Interviewer: The target is an HD domain-containing protein from Parafannyhessea umbonata.

Target sequence: MLTGEAIAKMVDFSAGNLHDVDHLLHVFGLAKAIAEGEGLDAETLHVIELAAVVHDIACPLCRKKYGSAPGKLQEKESAPLVREFFAGTDEPQETVERIAWVVSHHHTYEPVEGAVHRVILEADWLVNTSEGVRDGRPAPTRPAPFFATRTGLALFAAMFPPVAQ

Starting minibinder: SREFYRELLYLEAQWLIRVYLNVAERYGGELARRARRYASDLRRIMARGDVEELDRAMDEYVDSIIPSVKEEEKRRRRHQ

A model of the two together, with the target as the first chain:
């Protein structure tokens, strides 16, 4: 499945929720930047890109069922939705299961299980933090403690620079 | 750090408490009673400060509530 096809399908799935559309595109862009900056191989980049696009796939369902989408509820609801999303595509089942696992753990910050998981956590945190700052929350002075990639740390410093030297 | 993860867990627990109160308001009967109990239990565990107990309870209650909400949503679809 081409990454652009996944984006278009996820935008259609979002049914006019422009916040969800903006969020998935922002996470995709930063996840791609981190993965490429870390020099990850093409197969790993592909998994990261697809995982970033679909990482919030359970949010509409959780909002409908529960009135909101806490991380633990999303993680428990995501795997079947990810499998359905990729059903009938050319994605190997093993790849779909890697994506489903990462999406089901994208609010699990300890332990971090490999490069795909770490890149998604870093990108999602940067985007969620950016949204909070735009909503009037104070800019962070330090990244979340699970940050470990050189590229993710560089993006943090660029996005949330110190106010004074 | 332990303080970062503790803080995240407490924020998530607060969010789940609101979910359980919403579930109790939206549905009735045994599901509503159970959801209110979960909200109360999470608040009590948070007050004790036992992070491991809180994490375990959060997983247990989520696993319990999900299938019940799914069943109630099926019932609503059949009636309206």
């Amino acid at each position: 499945m081409l990454t652009g096809e996944a984006i278009a399908k996820m935008v259609d799935f979002s049914a006019g929720n422009l916040h969800d559309v903006d969020h998935l595109l922002h996470v995709f862009g930063l996840a791609k930047a981190i993965a490429e900056g870390e020099g990850l191989d093409a197969e790993t980049l592909h998994v990261i890109e697809l995982a970033a696009v679909v990482h919030d796939i359970a949010c509409p369902l959780c909002r409908k069922k529960y009135g909101s989408a806490p991380g633990k509820l999303q993680e428990k609801e995501s795997a079947p939705l990810v499998r359905e999303f990729f059903a009938g595509t050319d994605e190997p089942q093993e790849t779909v299961e890697r994506i489903a696992w990462v999406v089901s753990h994208h609010h699990t910050y300890e332990p971090v299980e490999g490069a795909v998981h770490r890149v998604i956590l870093e990108a999602d945190w940067l985007v969620n933090t950016s949204e909070g700052v735009r909503d009037g929350r104070p800019a962070p002075t330090r990244p979340a403690p699970f940050f470990a990639t050189r590229t993710g740390l560089a993006l943090f410093a660029a996005m949330f620079p110190p106010v004074a030297q | 750090s332990r303080e970062f993860y503790r803080e995240l867990l407490y924020l998530e627990a607060q969010w789940l408490i609101r979910v359980y109160l919403n579930v109790a308001e939206r549905y009735g009967g045994e599901l509503a009673r159970r959801a209110r109990r979960y909200a109360s239990d999470l608040r009590r565990i948070m007050a004790r400060g036992d992070v491991e107990e809180l994490d375990r309870a959060m997983d247990e209650y989520v696993d319990s509530i999900i299938p019940s909400v799914k069943e109630e949503e099926k019932r609503r679809r059949r009636h309206q």

All structures and binding effects here are computed, not measured.

Would you keep the R26V+D59W variant or drop it? The binder's R26, in helix 1, grazes target K64 and K65, while D59, in helix 3, forms a salt bridge with target K72.

Designer: Either way; predicted binding hardly shifts, so the starting design remains the reference. V26 makes no steady contact, and W59 lies against target K72, E75 and K76. That packing may offset the lost salt bridge.

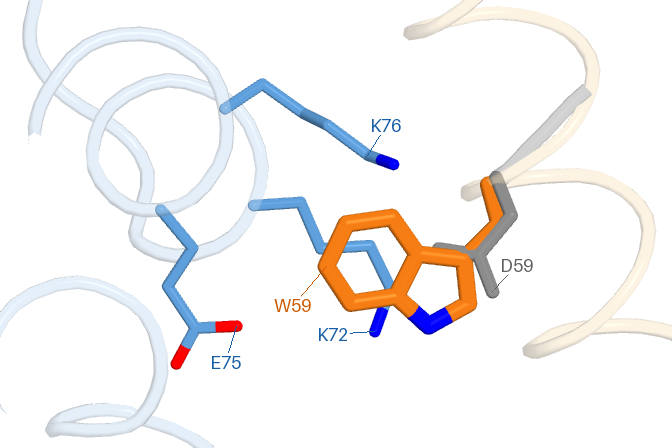
D59W near target K72, E75 and K76, with the old side chain gray, the new one orange and target residues blue. In every panel, a dashed line is a polar contact in that particular model; the description keeps to bonds found in a majority of the models.

Interviewer: Should V19E+Y27F bind worse than the reference? In helix 1, V19 rests on target Y66, P70 and L73, and Y27 brushes target K65.

Designer: Yes, far worse by prediction, with no reliable placement on the target. Burying a charge in that hydrophobic patch is a likely cause, though Y27F may contribute.

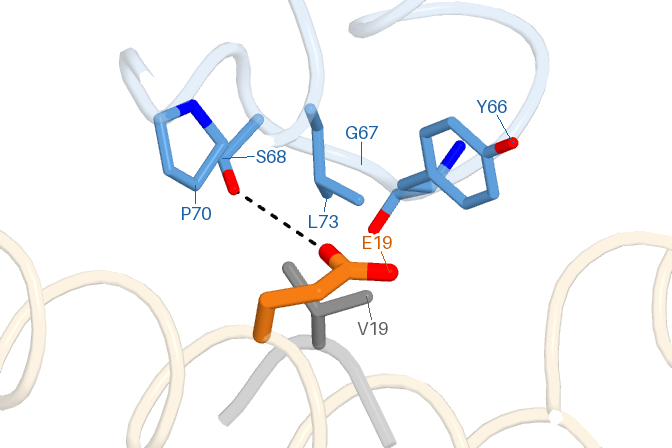
V19E with target Y66, P70 and L73.

Interviewer: Would W15Y+I66L lose grip? The binder's W15, in helix 1, covers target A69 and P70; its I66, in helix 3, meets target L73 and K76.

Designer: Yes, its modelled grip loosens greatly, and no dependable pose emerges. Both mutations are chemically mild, and without contacts to inspect I cannot say which matters.

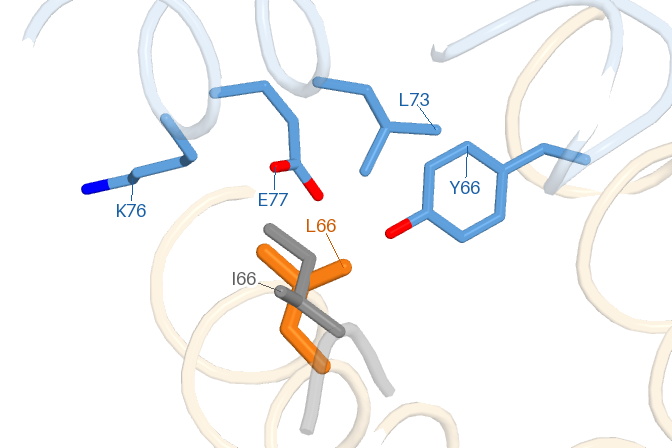
I66L with target Y66, L73, K76 and E77.

Interviewer: Is D63P a gain-of-binding variant? D63, in helix 3, pairs with the charge of target K76.

Designer: No, it is predicted to lose heavily, and its position on the target is uncertain. Proline removes the charge and lacks the backbone hydrogen a helix needs, so it probably disturbs helix 3 as well.

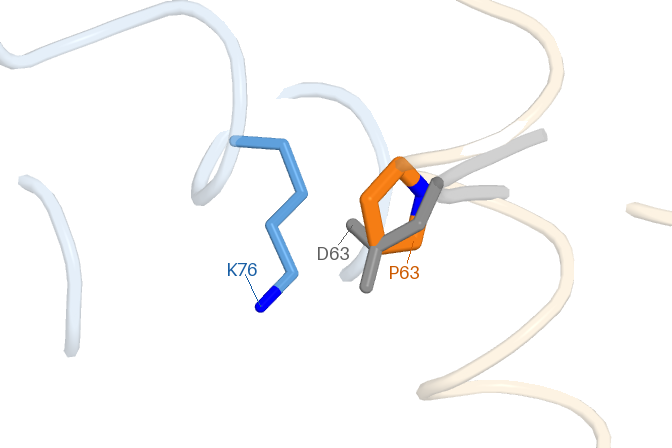
D63P beside target K76.

Interviewer: What does E12H do to binding? E12, in helix 1, sits against target P70, G71 and K72 and hydrogen-bonds to the backbone of the last two.

Designer: It sharply weakens predicted binding. H12 keeps those hydrogen bonds but leaves P70, and binder F4 loses target F146. A negative charge may suit these backbone amides and the nearby lysine better than a mostly neutral ring.

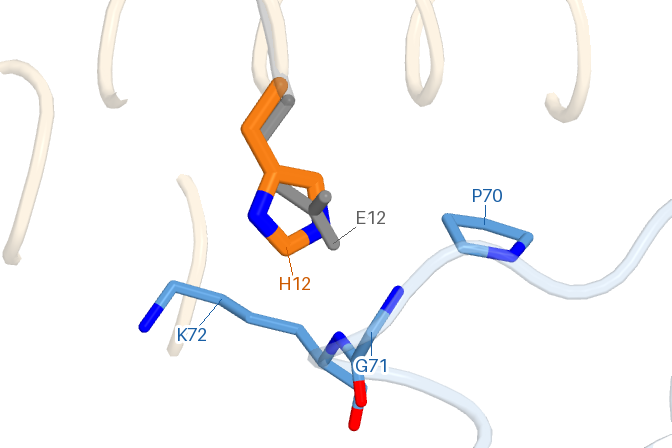
E12H with target P70, G71 and K72.

Interviewer: Would you keep Y5W? Y5, early in helix 1, touches target Y109, E110 and P145.

Designer: Drop it; computed binding suffers. W5 retains Y109 and E110 but loses P145, suggesting that the larger ring fits less well between the two target loops.

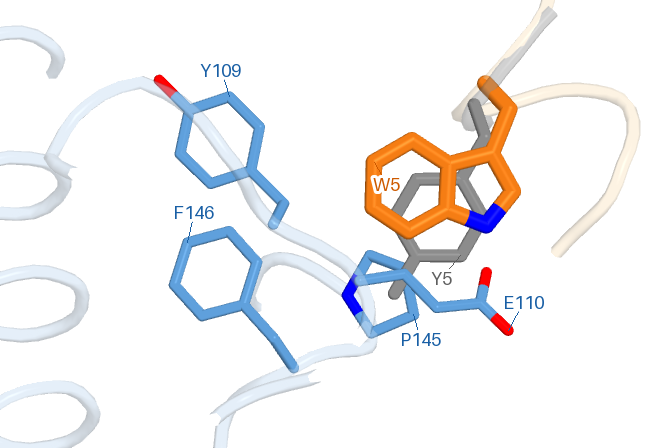
Y5W with target Y109, E110, P145 and F146.

Interviewer: Should F4L+Y5I bind worse? It changes that same tyrosine and its neighbour F4, which nestles against target A144, P145 and F146.

Designer: Yes, it is expected to bind far worse. L4 loses F146, and I5 reaches only P145. Smaller aliphatic side chains seem to cover these loops poorly. Binder K70 also approaches target K65, a like charge, while a similar pairing of binder R77 with target K64 disappears.

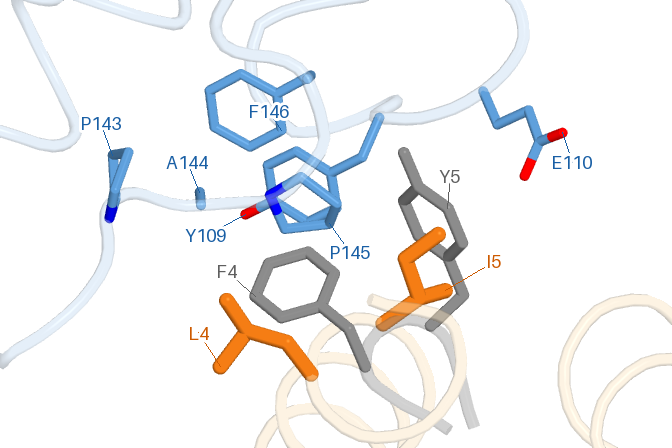
F4L+Y5I with target Y109, E110, A144, P145 and F146.

Interviewer: Would E12D+D63E lose grip? The original acids engage the target's P70–K72 stretch and K76, respectively.

Designer: Yes, its predicted grip loosens. D12 preserves the backbone hydrogen bonds but loses the packing, while E63 keeps its salt bridge and adds contact with K76. I suspect aspartate is too short at 12, though the mutations are not separated.

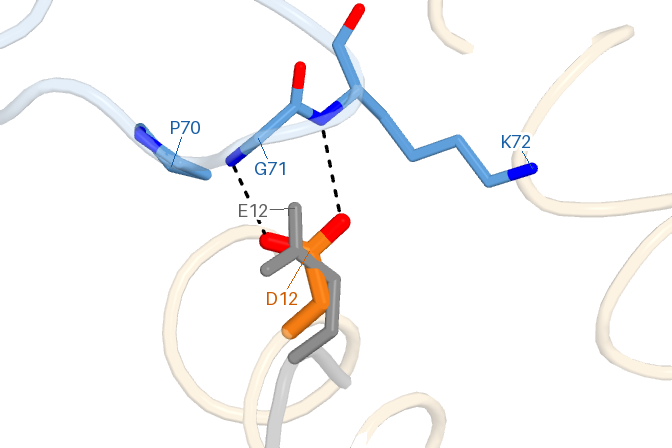
E12D with target P70, G71 and K72.

Interviewer: Does E12K+D55E count as a gain-of-binding variant? E12 bonds to the backbone of target G71 and K72, and D55, in helix 3, forms a salt bridge with K72.

Designer: No, the predicted loss is large, with no trustworthy pose. D55E conserves charge, so the likelier cause is the new lysine facing backbone amides and another lysine.

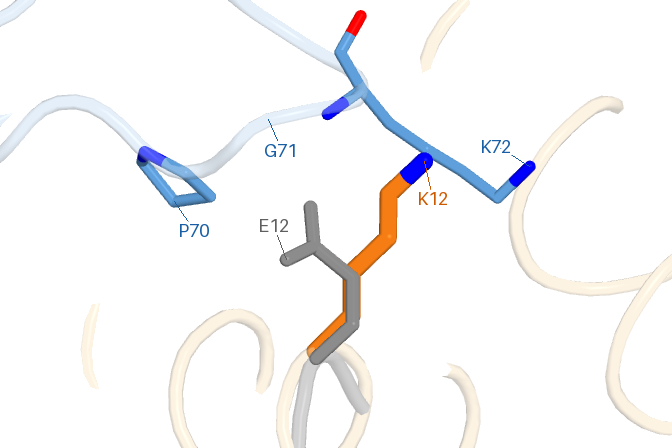
E12K laid onto the reference's pose, with target P70, G71 and K72.

Interviewer: What does F4S do? F4's ring contacts target A144, P145 and F146.

Designer: It greatly weakens modelled binding. S4 touches only P145. This single mutation suggests that the loop needs a large hydrophobic partner.

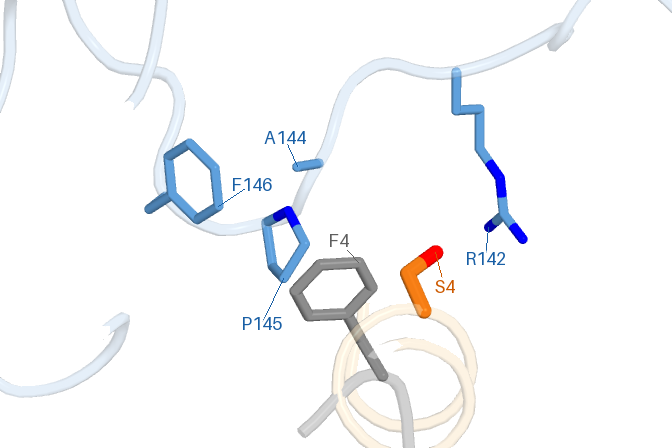
F4S with target A144, P145 and F146.

Interviewer: Keep or drop L8W? L8, in helix 1, leans on target Y109.

Designer: Either way; predicted binding is about level, and the reference stands. W8 holds Y109 and adds target H107. There seems to be room for bulk, but extra contact brings no clear benefit.

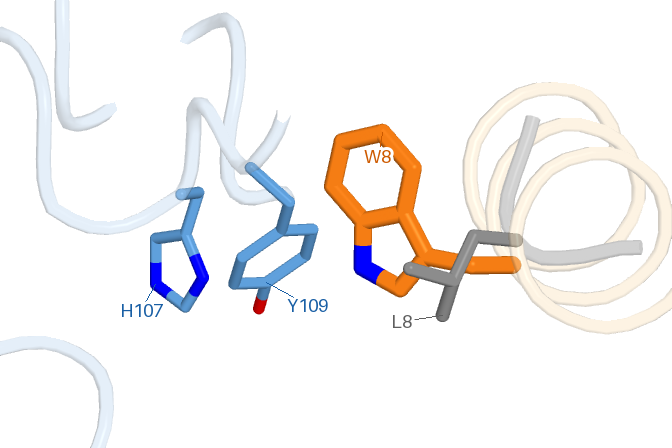
L8W with target H107 and Y109.

Interviewer: Should E12F+L16I bind worse? E12 hydrogen-bonds to target G71 and K72, and L16, a helical turn along, touches target P70 and L73.

Designer: Yes, far worse in the prediction, which finds no convincing pose. Phenylalanine cannot make glutamate's hydrogen bonds, a plausible cause, although isoleucine's different branching could also hurt.

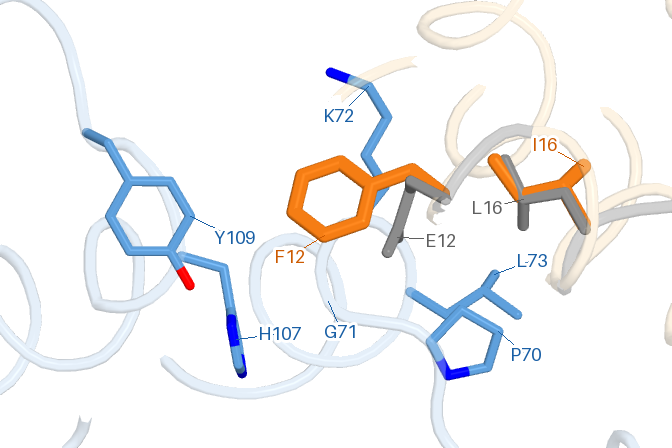
E12F+L16I laid onto the reference's pose, with target P70, G71, K72 and L73.

Interviewer: Would N22F lose grip? N22, in helix 1, only skims target Y66 and G67.

Designer: No, its predicted grip tightens, and it becomes the reference. F22 settles against both residues. Its ring probably extends the hydrophobic patch around binder V19, with glycine's lack of a side chain leaving room.

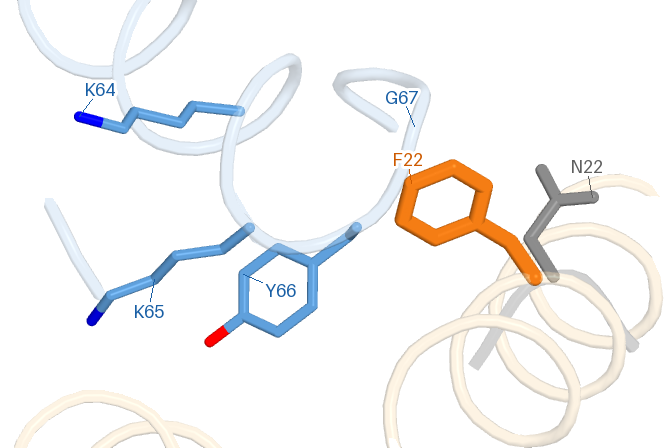
N22F with target K64, K65, Y66 and G67.

Interviewer: Is D59P+I66M, added to N22F, a gain-of-binding variant? In helix 3, D59 pairs with target K72, and I66 contacts target L73 and K76.

Designer: No, computed binding falls steeply. M66 adds target Y66 and E77, but P59 has no stable contact, and binder D55 and M58 both lose K72. Since the earlier W59 variant tolerates losing the salt bridge, helix distortion by proline is the likelier explanation.

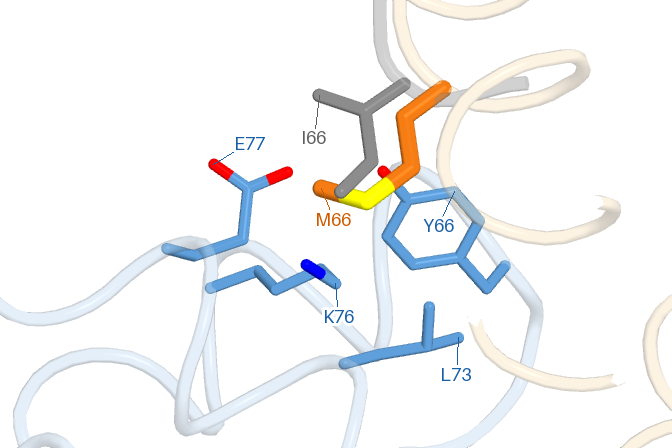
I66M with target Y66, L73, K76 and E77.

Interviewer: What does W15E+R26K do? In this reference, W15 lies on target S68 and P70, and R26 hardly reaches target K64 and K65.

Designer: It strengthens predicted binding and becomes the reference. E15 hydrogen-bonds to S68 while still touching P70, and K26 hydrogen-bonds to the backbone of K64, although binder E12 loses P70. Polar partners may suit these sites, but neither mutation can be credited alone.

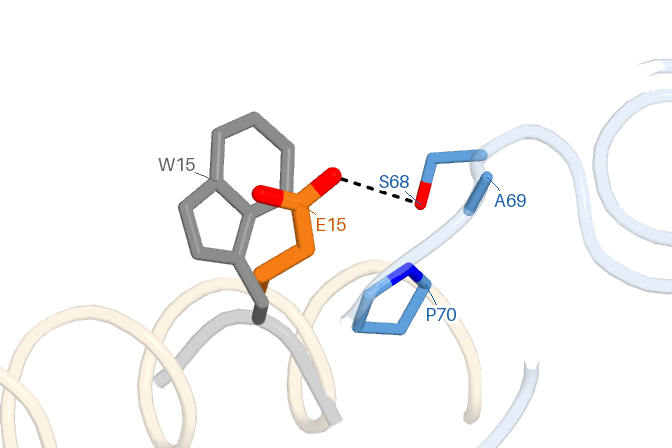
W15E with target S68, A69 and P70.

Interviewer: Which design is best overall?

Designer: The one carrying W15E+N22F+R26K, predicted to bind far better than the start, with a confidently modelled interface.

Final sequence: SREFYRELLYLEAQELIRVYLFVAEKYGGELARRARRYASDLRRIMARGDVEELDRAMDEYVDSIIPSVKEEEKRRRRHQ

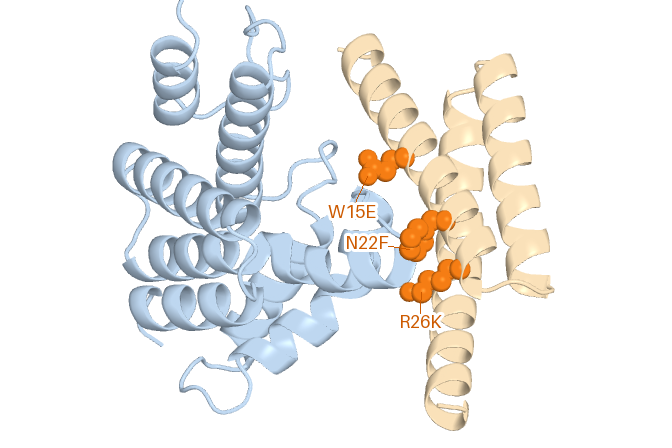
The final complex, target pale blue and binder pale orange, with side chains that differ from the start as orange spheres.

Interviewer: What does this target want from a binder?

Designer: The predictions favor F4 and Y5 as aromatic cover for the target's loops around P145 and Y109, and glutamate at binder position 12 against the G71–K72 backbone. They favor hydrophobic L16, V19 and F22 across target Y66, G67, P70 and L73, with F22 the one gain isolated to a single mutation. Binder E15 and K26, together, add hydrogen bonds alongside.

In the favored design, helix 3 offers D55, D59 and D63 to target K72 and K76, and hydrophobic V62 and I66 to target L73. Binder positions 8 and 59 appear to tolerate bulk. The predictions argue against shrinking position 4, replacing Y5 or E12, or putting proline in helix 3, and probably against a charge at 19.